# Tuning a minibinder against a DUF3168 protein

The target, a DUF3168 domain-containing protein from Bacillaceae: MNLVAVKELITQIKKDIGIPIIKGNTKAPAPKPPYGMYNITSPYIKGKGRGAVTLHDSESGPYEKRTEEYTFTISFSIFAENTETTIGLAHKVHQWFLFLGEEFIREQGFVIASVGNIENRTTFLVDDYEYRYGFDVQFRAVDEQIRQIETIEKVEITNLGG

The starting design, an 85-residue minibinder: SAESEKQKRLVQEDLDRIQMKVRRAEQEGDEDYPKLRKEALKLNLKIYEGILKAESEEEQQYFFEKMNELNQAANKLKQIRAAAQ

Structure prediction before any mutation:
């Protein structure tokens, strides 16, 4: 899974929406609302498609490239000071995934498999409510492996379905 | 209110149209994706306005339900597009 591309995605959402978005399950203290949080809840689920092996040339010599499709899920949560503000920010992030961010997501090498519904996750903590709305996004991506190869006298193609 | 009921009707009409177009695209595989995407985005904003302006919890729930229905249609449209590429 391309964690660099995931971080670039988060950076772009921060820029477009204008709130901090932190990674969940960290020891860092949460910022003051409003803010977003993301968790990778289902990393690397192997796709049903066949892998492929292709041969290429480069400045470093010939190499083979193995590709395989996979999916992963990121859960987003939005926290704010009241219900209306939280819904509004959650809607903005949701709209970004559903419509406005589509080209940027593709540029990172991801395809959206689905954008989940916005759900109310508001809870009561100590002496106040923690207003929270969230949704999940399922992505599709390609995993690549590169192997340098010797001279091209005997190259076995291992492109068998599986 | 009369304004609220009009907004509900307009939202439902637009949603019905989009759902019909998505079903057609699913069956025939030939649809103007950029145009349908723009229509879905416009309805998404209209439904969001309904959520913000809702006069009761029941009305707010109505618009959330419409948002969920639009989300399902939009996801199906994305799947159709991905399969065509």
């Amino acid at each position: 899974m391309n964690l660099v591309a995931v971080k670039e995605l988060i950076t772009q959402i921060k820029k477009d929406i204008g709130i901090p978005i932190i990674k969940g399950n960290t020891k860092a203290p949460a910022p003051k609302p409003p803010y977003g949080m993301y968790n990778i809840t289902s990393p690397y689920i192997k796709g049903k498609g066949r892998g492929a092996v292709t041969l290429h040339d480069s400045e470093s010599g010939p190499y083979e490239k193995r590709t395989e499709e996979y999916t992963f899920t990121i859960s987003f949560s939005i926290f704010a000071e009241n219900t209306e503000t939280t819904i509004g920010l959650a809607h903005k992030v949701h709209q970004w995934f559903l419509f406005l961010g589509e080209e940027f997501i593709r540029e990172q090498g991801f395809v959206i498999a689905s954008v989940g519904n916005i759900e109310n996750r508001t809870t009561f903590l100590v002496d106040d409510y923690e207003y929270r709305y969230g949704f999940d996004v399922q992505f599709r991506a390609v995993d690549e492996q590169i192997r340098q190869i010797e001279t091209i006298e005997k190259v076995e193609i291992t492109n068998l379905g599986g | 209110s009369a304004e609220s009921e009009k907004q509900k009707r307009l939202v439902q009409e637009d949603l019905d149209r989009i759902q019909m177009k998505v079903r057609r695209a699913e069956q025939e595989g030939d649809e103007d994706y950029p145009k349908l995407r723009k229509e879905a985005l416009k309805l998404n904003l209209k439904i969001y306005e309904g959520i913000l302006k809702a006069e009761s919890e029941e009305e707010q729930q109505y618009f959330f339900e419409k948002m969920n229905e639009l989300n399902q249609a939009a996801n199906k449209l994305k799947q159709i597009r991905a399969a065509a590429q």

The site centres on a target helix carrying Ile87, Gly88, His91, His94, Gln95, Leu98 and Phe99, with Leu100 and Glu102 just beyond. Beside it runs a stretch of strand and loop from Ile112 to Asn117. The binder covers this surface with its second and third helices.

Every structure and outcome here is computed, and none comes from a binding measurement. Each step changes the working design, meaning the best so far, and is compared with it.

## Step 1. What does Tyr48→Val do?

Result: The variant is predicted to bind more weakly, and Tyr48 stays. In the binder's second helix, Tyr48 lies against the target's Gly88 and His91. Glycine has no side chain, leaving room for a ring, and valine is probably too short to fill it. The variant finds no reliable placement on the target.

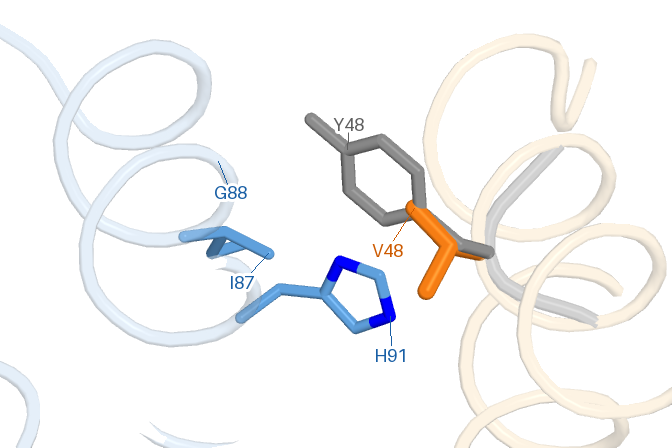
Tyr48→Val overlaid on the earlier pose near Ile87, Gly88 and His91, with the old side chain gray, the new one orange and the target's residues blue. These views use one predicted model apiece and draw its polar contacts as dashes; the text goes by what most predictions agree on, which may be fewer bonds.

## Step 2. How does Leu41→Tyr fare?

Result: It is predicted to bind more tightly and becomes the working design. Leu41, also in the second helix, rests on the target's Gln95 and Phe99. Tyrosine keeps both and reaches Leu100 too, so the gain plausibly comes from covering more hydrophobic surface.

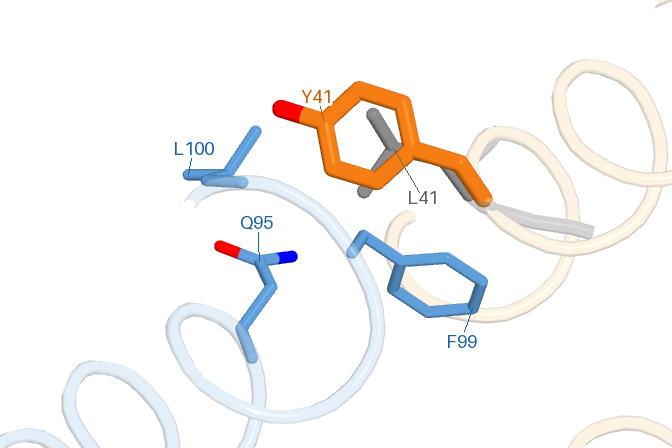
Leu41→Tyr beside the target's Gln95, Phe99 and Leu100.

## Step 3. What happens with Tyr41→Phe?

Result: Predicted binding is weaker, so Tyr41 remains. Phenylalanine lacks only the hydroxyl and touches the same target residues. Elsewhere, the binder's Asn44 and Asn71 gain packing on the target's His91 and His94 respectively, while its Ala74 slips off Leu98. These shifts offer no clear explanation.

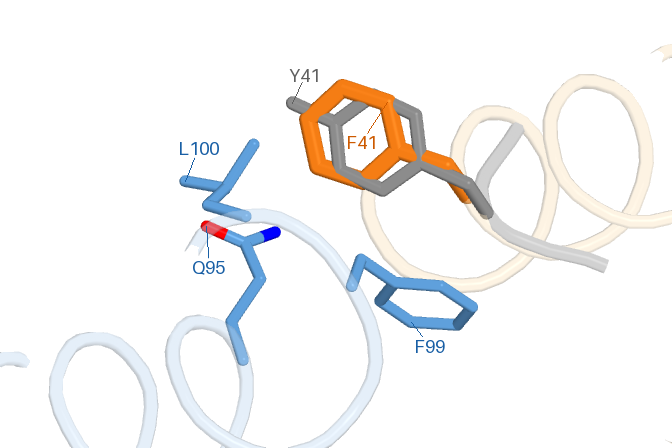
Tyr41→Phe with the target's Gln95, Phe99 and Leu100.

## Step 4. What about Tyr41→Lys?

Result: This variant is predicted to bind far more weakly and is dropped. No dependable pose emerges. A flexible, charged side chain is probably a poor substitute for a ring against the target's nonpolar Phe99 and Leu100.

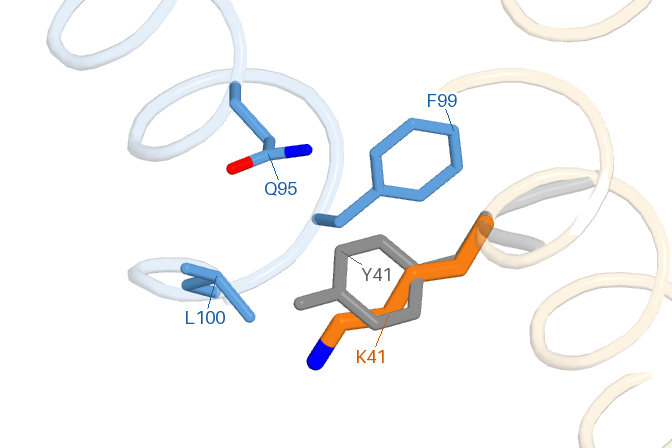
Tyr41→Lys overlaid on the earlier pose, near the target's Gln95, Phe99 and Leu100.

## Step 5. How do Arg37→Lys and Lys78→Met fare together?

Result: The pair is predicted to bind more tightly, and both changes carry forward. In the second helix, Lys37 does what arginine did: it packs against the target's Phe99, hydrogen bonds to that residue's backbone and forms a salt bridge with Glu102.

In the third helix, Met78 gives up lysine's contacts with Leu98 and Glu102 but stays against the target's Ile112. The binder's Asn71 also gains packing on His94. Methionine may suit a hydrophobic neighbour like Ile112, but neither change can be credited alone.

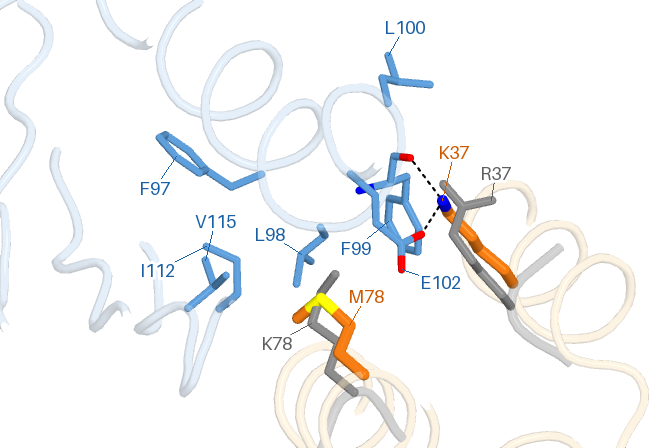
Arg37→Lys and Lys78→Met around the target's Leu98, Phe99, Glu102 and Ile112.

## Step 6. What follows from Asn44→Lys with Tyr48→Phe?

Result: Binding is predicted to be far weaker, and neither change is kept. Asn44, in the second helix, hydrogen bonds to the target's His91 and Gln95 and sits against Phe99. Lysine is longer and cannot accept hydrogen bonds, while Phe48 lacks tyrosine's hydroxyl. With no convincing pose, either could be responsible.

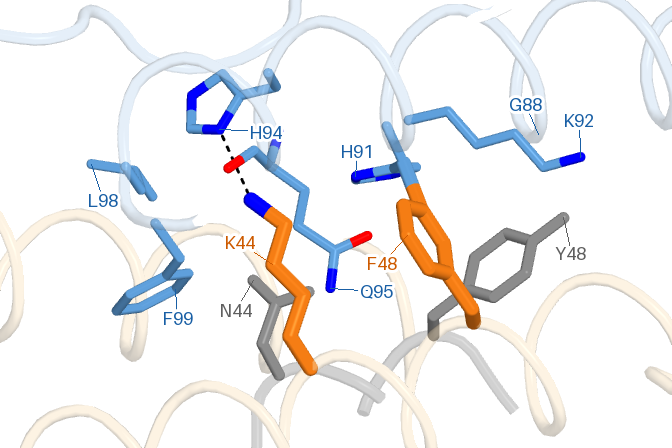
Asn44→Lys and Tyr48→Phe near the target's Gly88, His91, Gln95 and Phe99.

## Step 7. What is the effect of Gln60→Arg?

Result: Predicted binding is about the same, so Gln60 stays. This third-helix residue has no consistent contact with the target, whereas arginine forms a salt bridge with its Glu84. At the rim of an interface, water competes for both charges, which may be why the pairing adds so little.

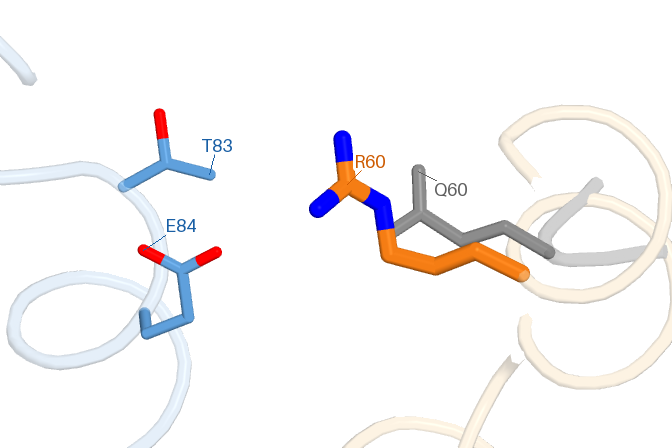
Gln60→Arg beside the target's Thr83 and Glu84.

## Step 8. What do Asn44→His and Phe64→Leu do?

Result: Together they are predicted to bind far more weakly and are set aside. The complex has no trustworthy pose. Histidine may be too bulky for Asn44's place by the target's His91 and Gln95, and leucine may not match the third-helix Phe64 in covering Ile87. Their effects cannot be separated.

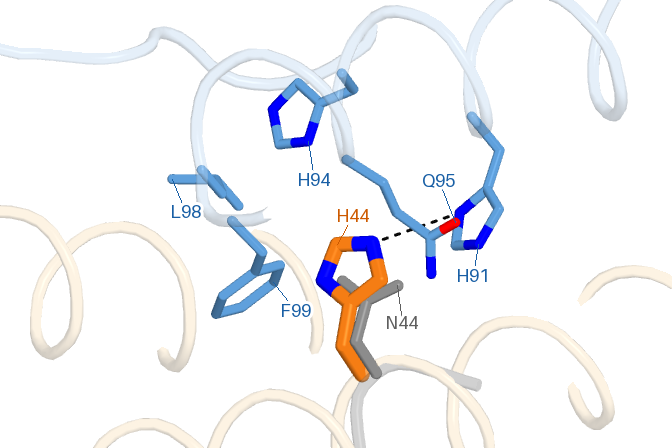
Asn44→His among the target's His91, His94, Gln95, Leu98 and Phe99.

## Step 9. How does Tyr41→Phe fare in the current design?

Result: This time predicted binding is essentially unchanged, and Tyr41 is retained. Either ring contacts the target's Gln95, Phe99 and Leu100. Taken with step 3, this suggests that the ring does most of the work and that any benefit from the hydroxyl is uncertain.

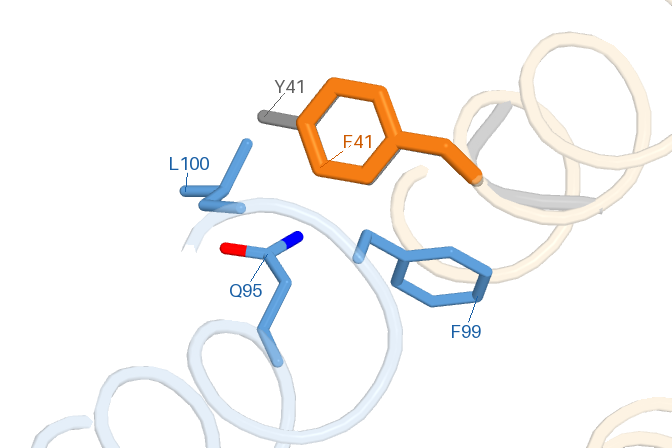
Tyr41→Phe against the target's Gln95, Phe99 and Leu100.

## Step 10. What comes of Gln79→Asn?

Result: The variant is predicted to bind about as tightly, and Gln79 remains. From the third helix, either amide hydrogen bonds to the backbone of the target's Ala113, so the shorter side chain appears to do the same job.

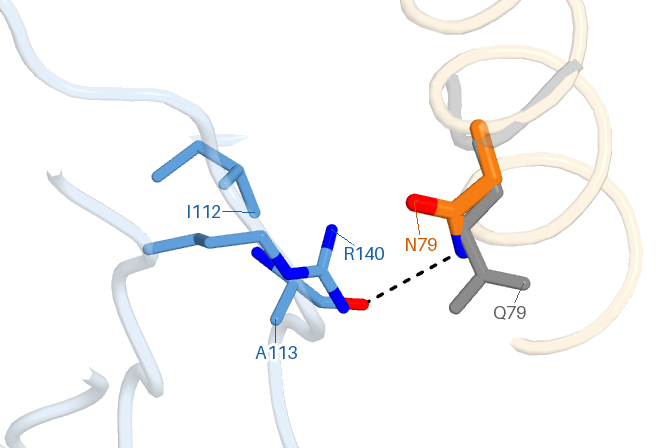
Gln79→Asn near the target's Ile112, Ala113 and Arg140.

## Step 11. What happens with Tyr33→Leu and Ala74→Gly?

Result: Predicted binding is far weaker, and both changes are discarded. Tyr33, in the second helix, packs against and hydrogen bonds to the target's Glu102, while leucine makes no lasting contact. In the third helix, Gly74 only grazes the Leu98 that alanine rested on, and glycine also tends to destabilize helices. Either loss could matter, and a new hydrogen bond from the binder's Gln85 to the target's Arg106 does not compensate.

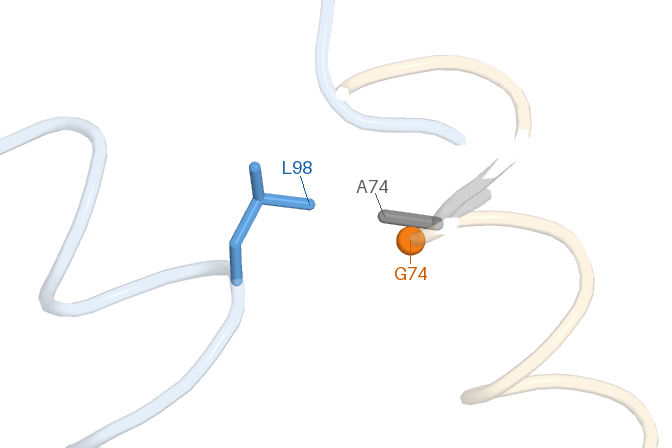
Ala74→Gly beside the target's Leu98.

## Step 12. What does Tyr48→Trp do?

Result: It is predicted to bind far more weakly, so Tyr48 stays. Tryptophan keeps the target's Gly88 and His91 and adds Ile87, and the binder's Asn71 picks up Leu98. However, Asn44 loses its hydrogen bond to His91, and Asn71 loses its bond to the Gly116 backbone. The larger ring may nudge the binder out of alignment. Given valine's outcome, this spot seems sensitive to size in both directions.

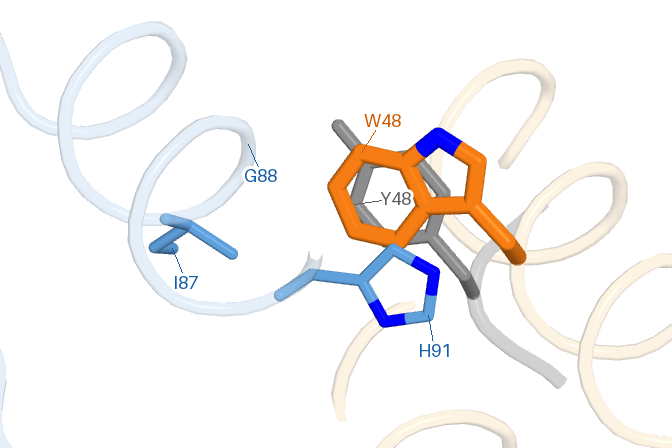
Tyr48→Trp with the target's Ile87, Gly88 and His91.

## Step 13. What about Tyr48→Lys with Asn75→Ile?

Result: The pair is predicted to bind far more weakly, and neither change survives. No reliable pose is found. Lysine removes the ring over the target's Gly88 and His91. In the third helix, Asn75 lies along Ser114 and Val115 and hydrogen bonds to the Val115 backbone, which isoleucine's side chain cannot do. Both are plausible causes.

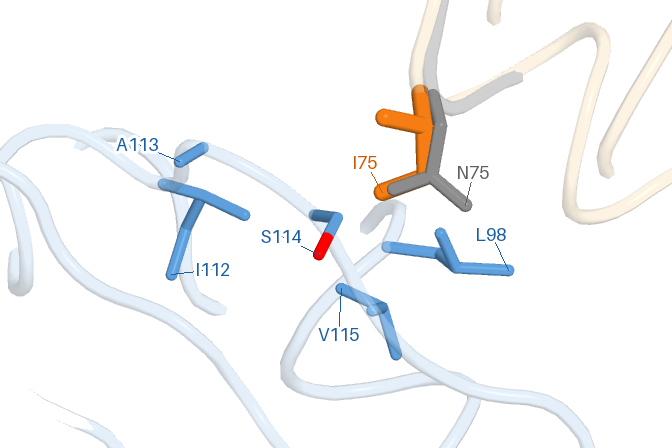
Asn75→Ile overlaid on the earlier pose, by the target's Ala113, Ser114 and Val115.

## Step 14. How does Lys37→Gln fare?

Result: Far weaker binding is predicted, and Lys37 is kept. Glutamine still touches the target's Phe99, and its backbone partner switches to Leu98. The salt bridge with Glu102 becomes a neutral hydrogen bond, and the binder's Tyr33 loses hold of Glu102 altogether. A positive charge here, from lysine or arginine, seems to organize this end of the interface.

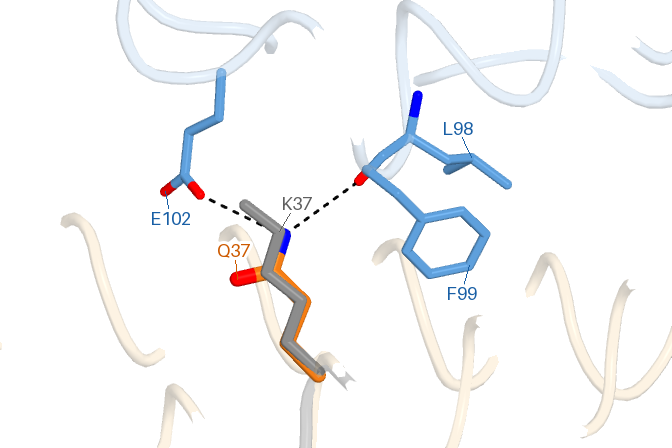
Lys37→Gln near the target's Leu98, Phe99 and Glu102.

## Step 15. What is the effect of Tyr41→Leu?

Result: Returning to leucine is predicted to weaken binding, so Tyr41 stays. The target's Gln95 and Phe99 remain covered, but Leu100 is out of reach. This mirrors step 2 and supports the case for an aromatic ring here.

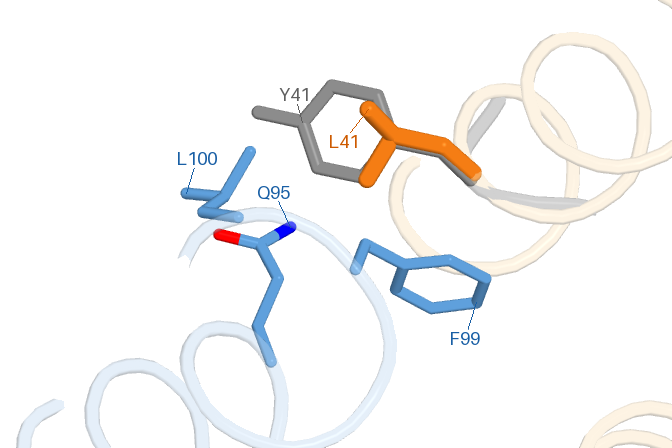
Tyr41→Leu beside the target's Gln95, Phe99 and Leu100.

## Step 16. What comes of Asn71→Val?

Result: The variant is predicted to bind more tightly and becomes the working design. Asn71, in the third helix, packs against the target's His94 and hydrogen bonds to Asn117 and the backbone of Val115 and Gly116. Valine gives up those bonds and settles against Leu98. The binder also loses packing from Tyr41 to Gln95 and from Met67 to His91.

So the gain comes despite lost contacts. Burying an amide means stripping away its water, and asparagine's bonds may have barely repaid a cost that valine avoids.

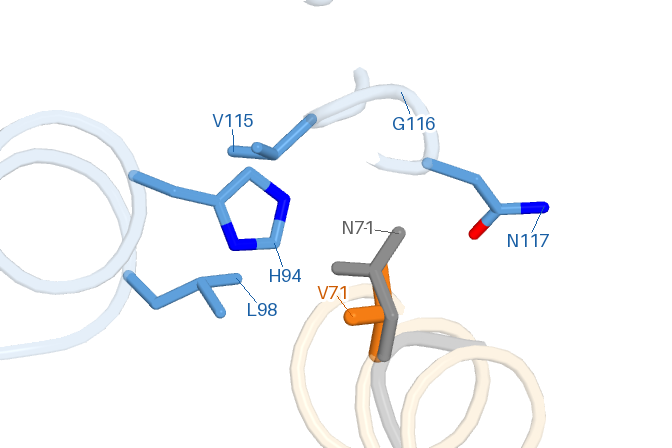
Asn71→Val among the target's His94, Leu98, Val115, Gly116 and Asn117.

## Step 17. What do Tyr33→Phe and Ala40→Gly do?

Result: Predicted binding weakens, and both changes are dropped. Without a hydroxyl, Phe33 has no stable contact with the target's Glu102. In the same helix, Gly40 only brushes Phe99, which alanine's methyl group pressed against. Either loss, or both, may account for the outcome.

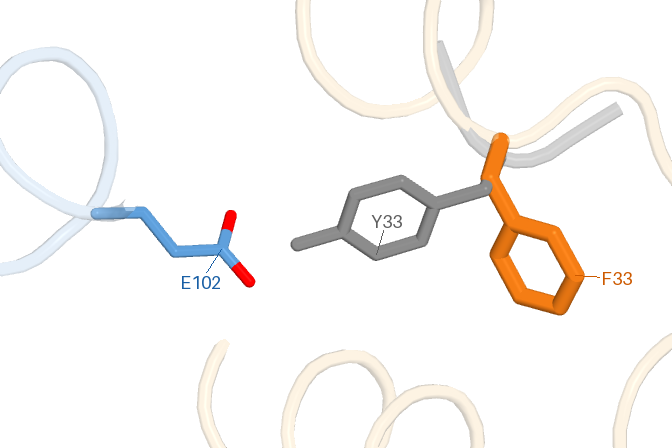
Tyr33→Phe beside the target's Glu102.

## Step 18. What happens with Ala74→Val?

Result: It is predicted to bind more tightly and is kept. Alanine by now hardly reaches the target's Leu98, whereas valine packs against both Leu98 and Phe99, probably filling a hydrophobic gap. The binder's Tyr41 regains Gln95, and Lys37 moves its backbone hydrogen bond from Phe99 to Leu98.

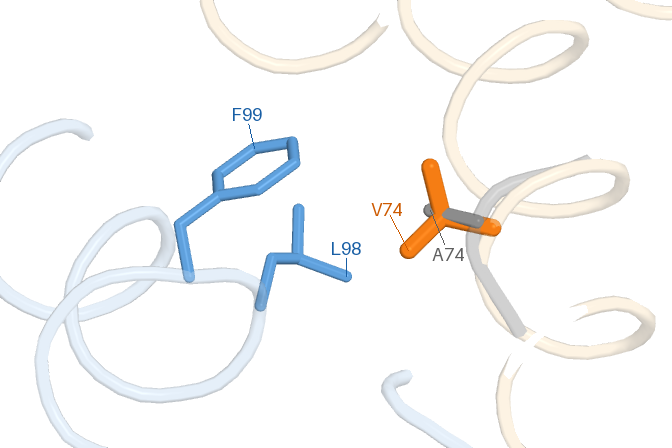
Ala74→Val against the target's Leu98 and Phe99.

## What this target wants from a binder

The best design overall: SAESEKQKRLVQEDLDRIQMKVRRAEQEGDEDYPKLKKEAYKLNLKIYEGILKAESEEEQQYFFEKMNELVQAVNKLMQIRAAAQ

It carries Arg37→Lys, Leu41→Tyr, Asn71→Val, Ala74→Val and Lys78→Met. It is predicted to bind far more tightly than the start, with a confidently modelled interface.

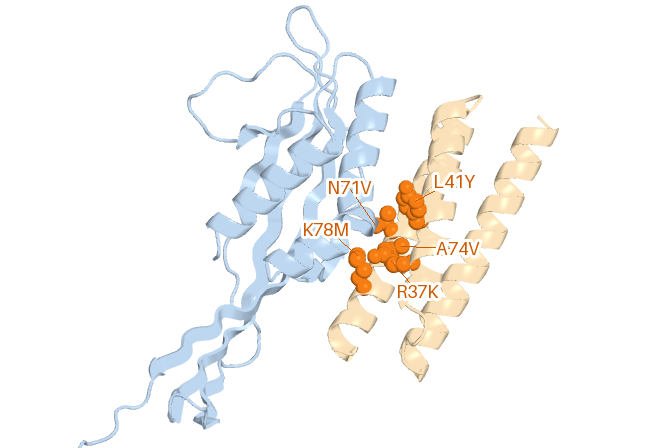
The final complex, with the target pale blue, the binder pale orange and side chains that differ from the start as orange spheres.

The predictions favor hydrophobic cover for the target's Leu98, Phe99 and Leu100. On the binder, that means an aromatic ring at 41, preferably tyrosine, and compact valines at 71 and 74. They also favor Tyr48 over the target's Gly88 and His91, and a positive residue at 37 facing Glu102.

Other binder residues look worth keeping, though they were changed only in pairs. Tyr33 hydrogen bonds to the target's Glu102, Asn44 to His91 and Gln95, and Asn75 to the Val115 backbone. Ala40 and Phe64 supply nonpolar contact with Phe99 and Ile87 respectively.

The predictions argue against lysine at 41, a much smaller or larger side chain at 48, removing the charge at 37 and, less certainly, glycine at 40 or 74. An extra salt bridge from position 60 brings no predicted gain, while a closer nonpolar fit around the target's Leu98 and Phe99 repeatedly accompanies one.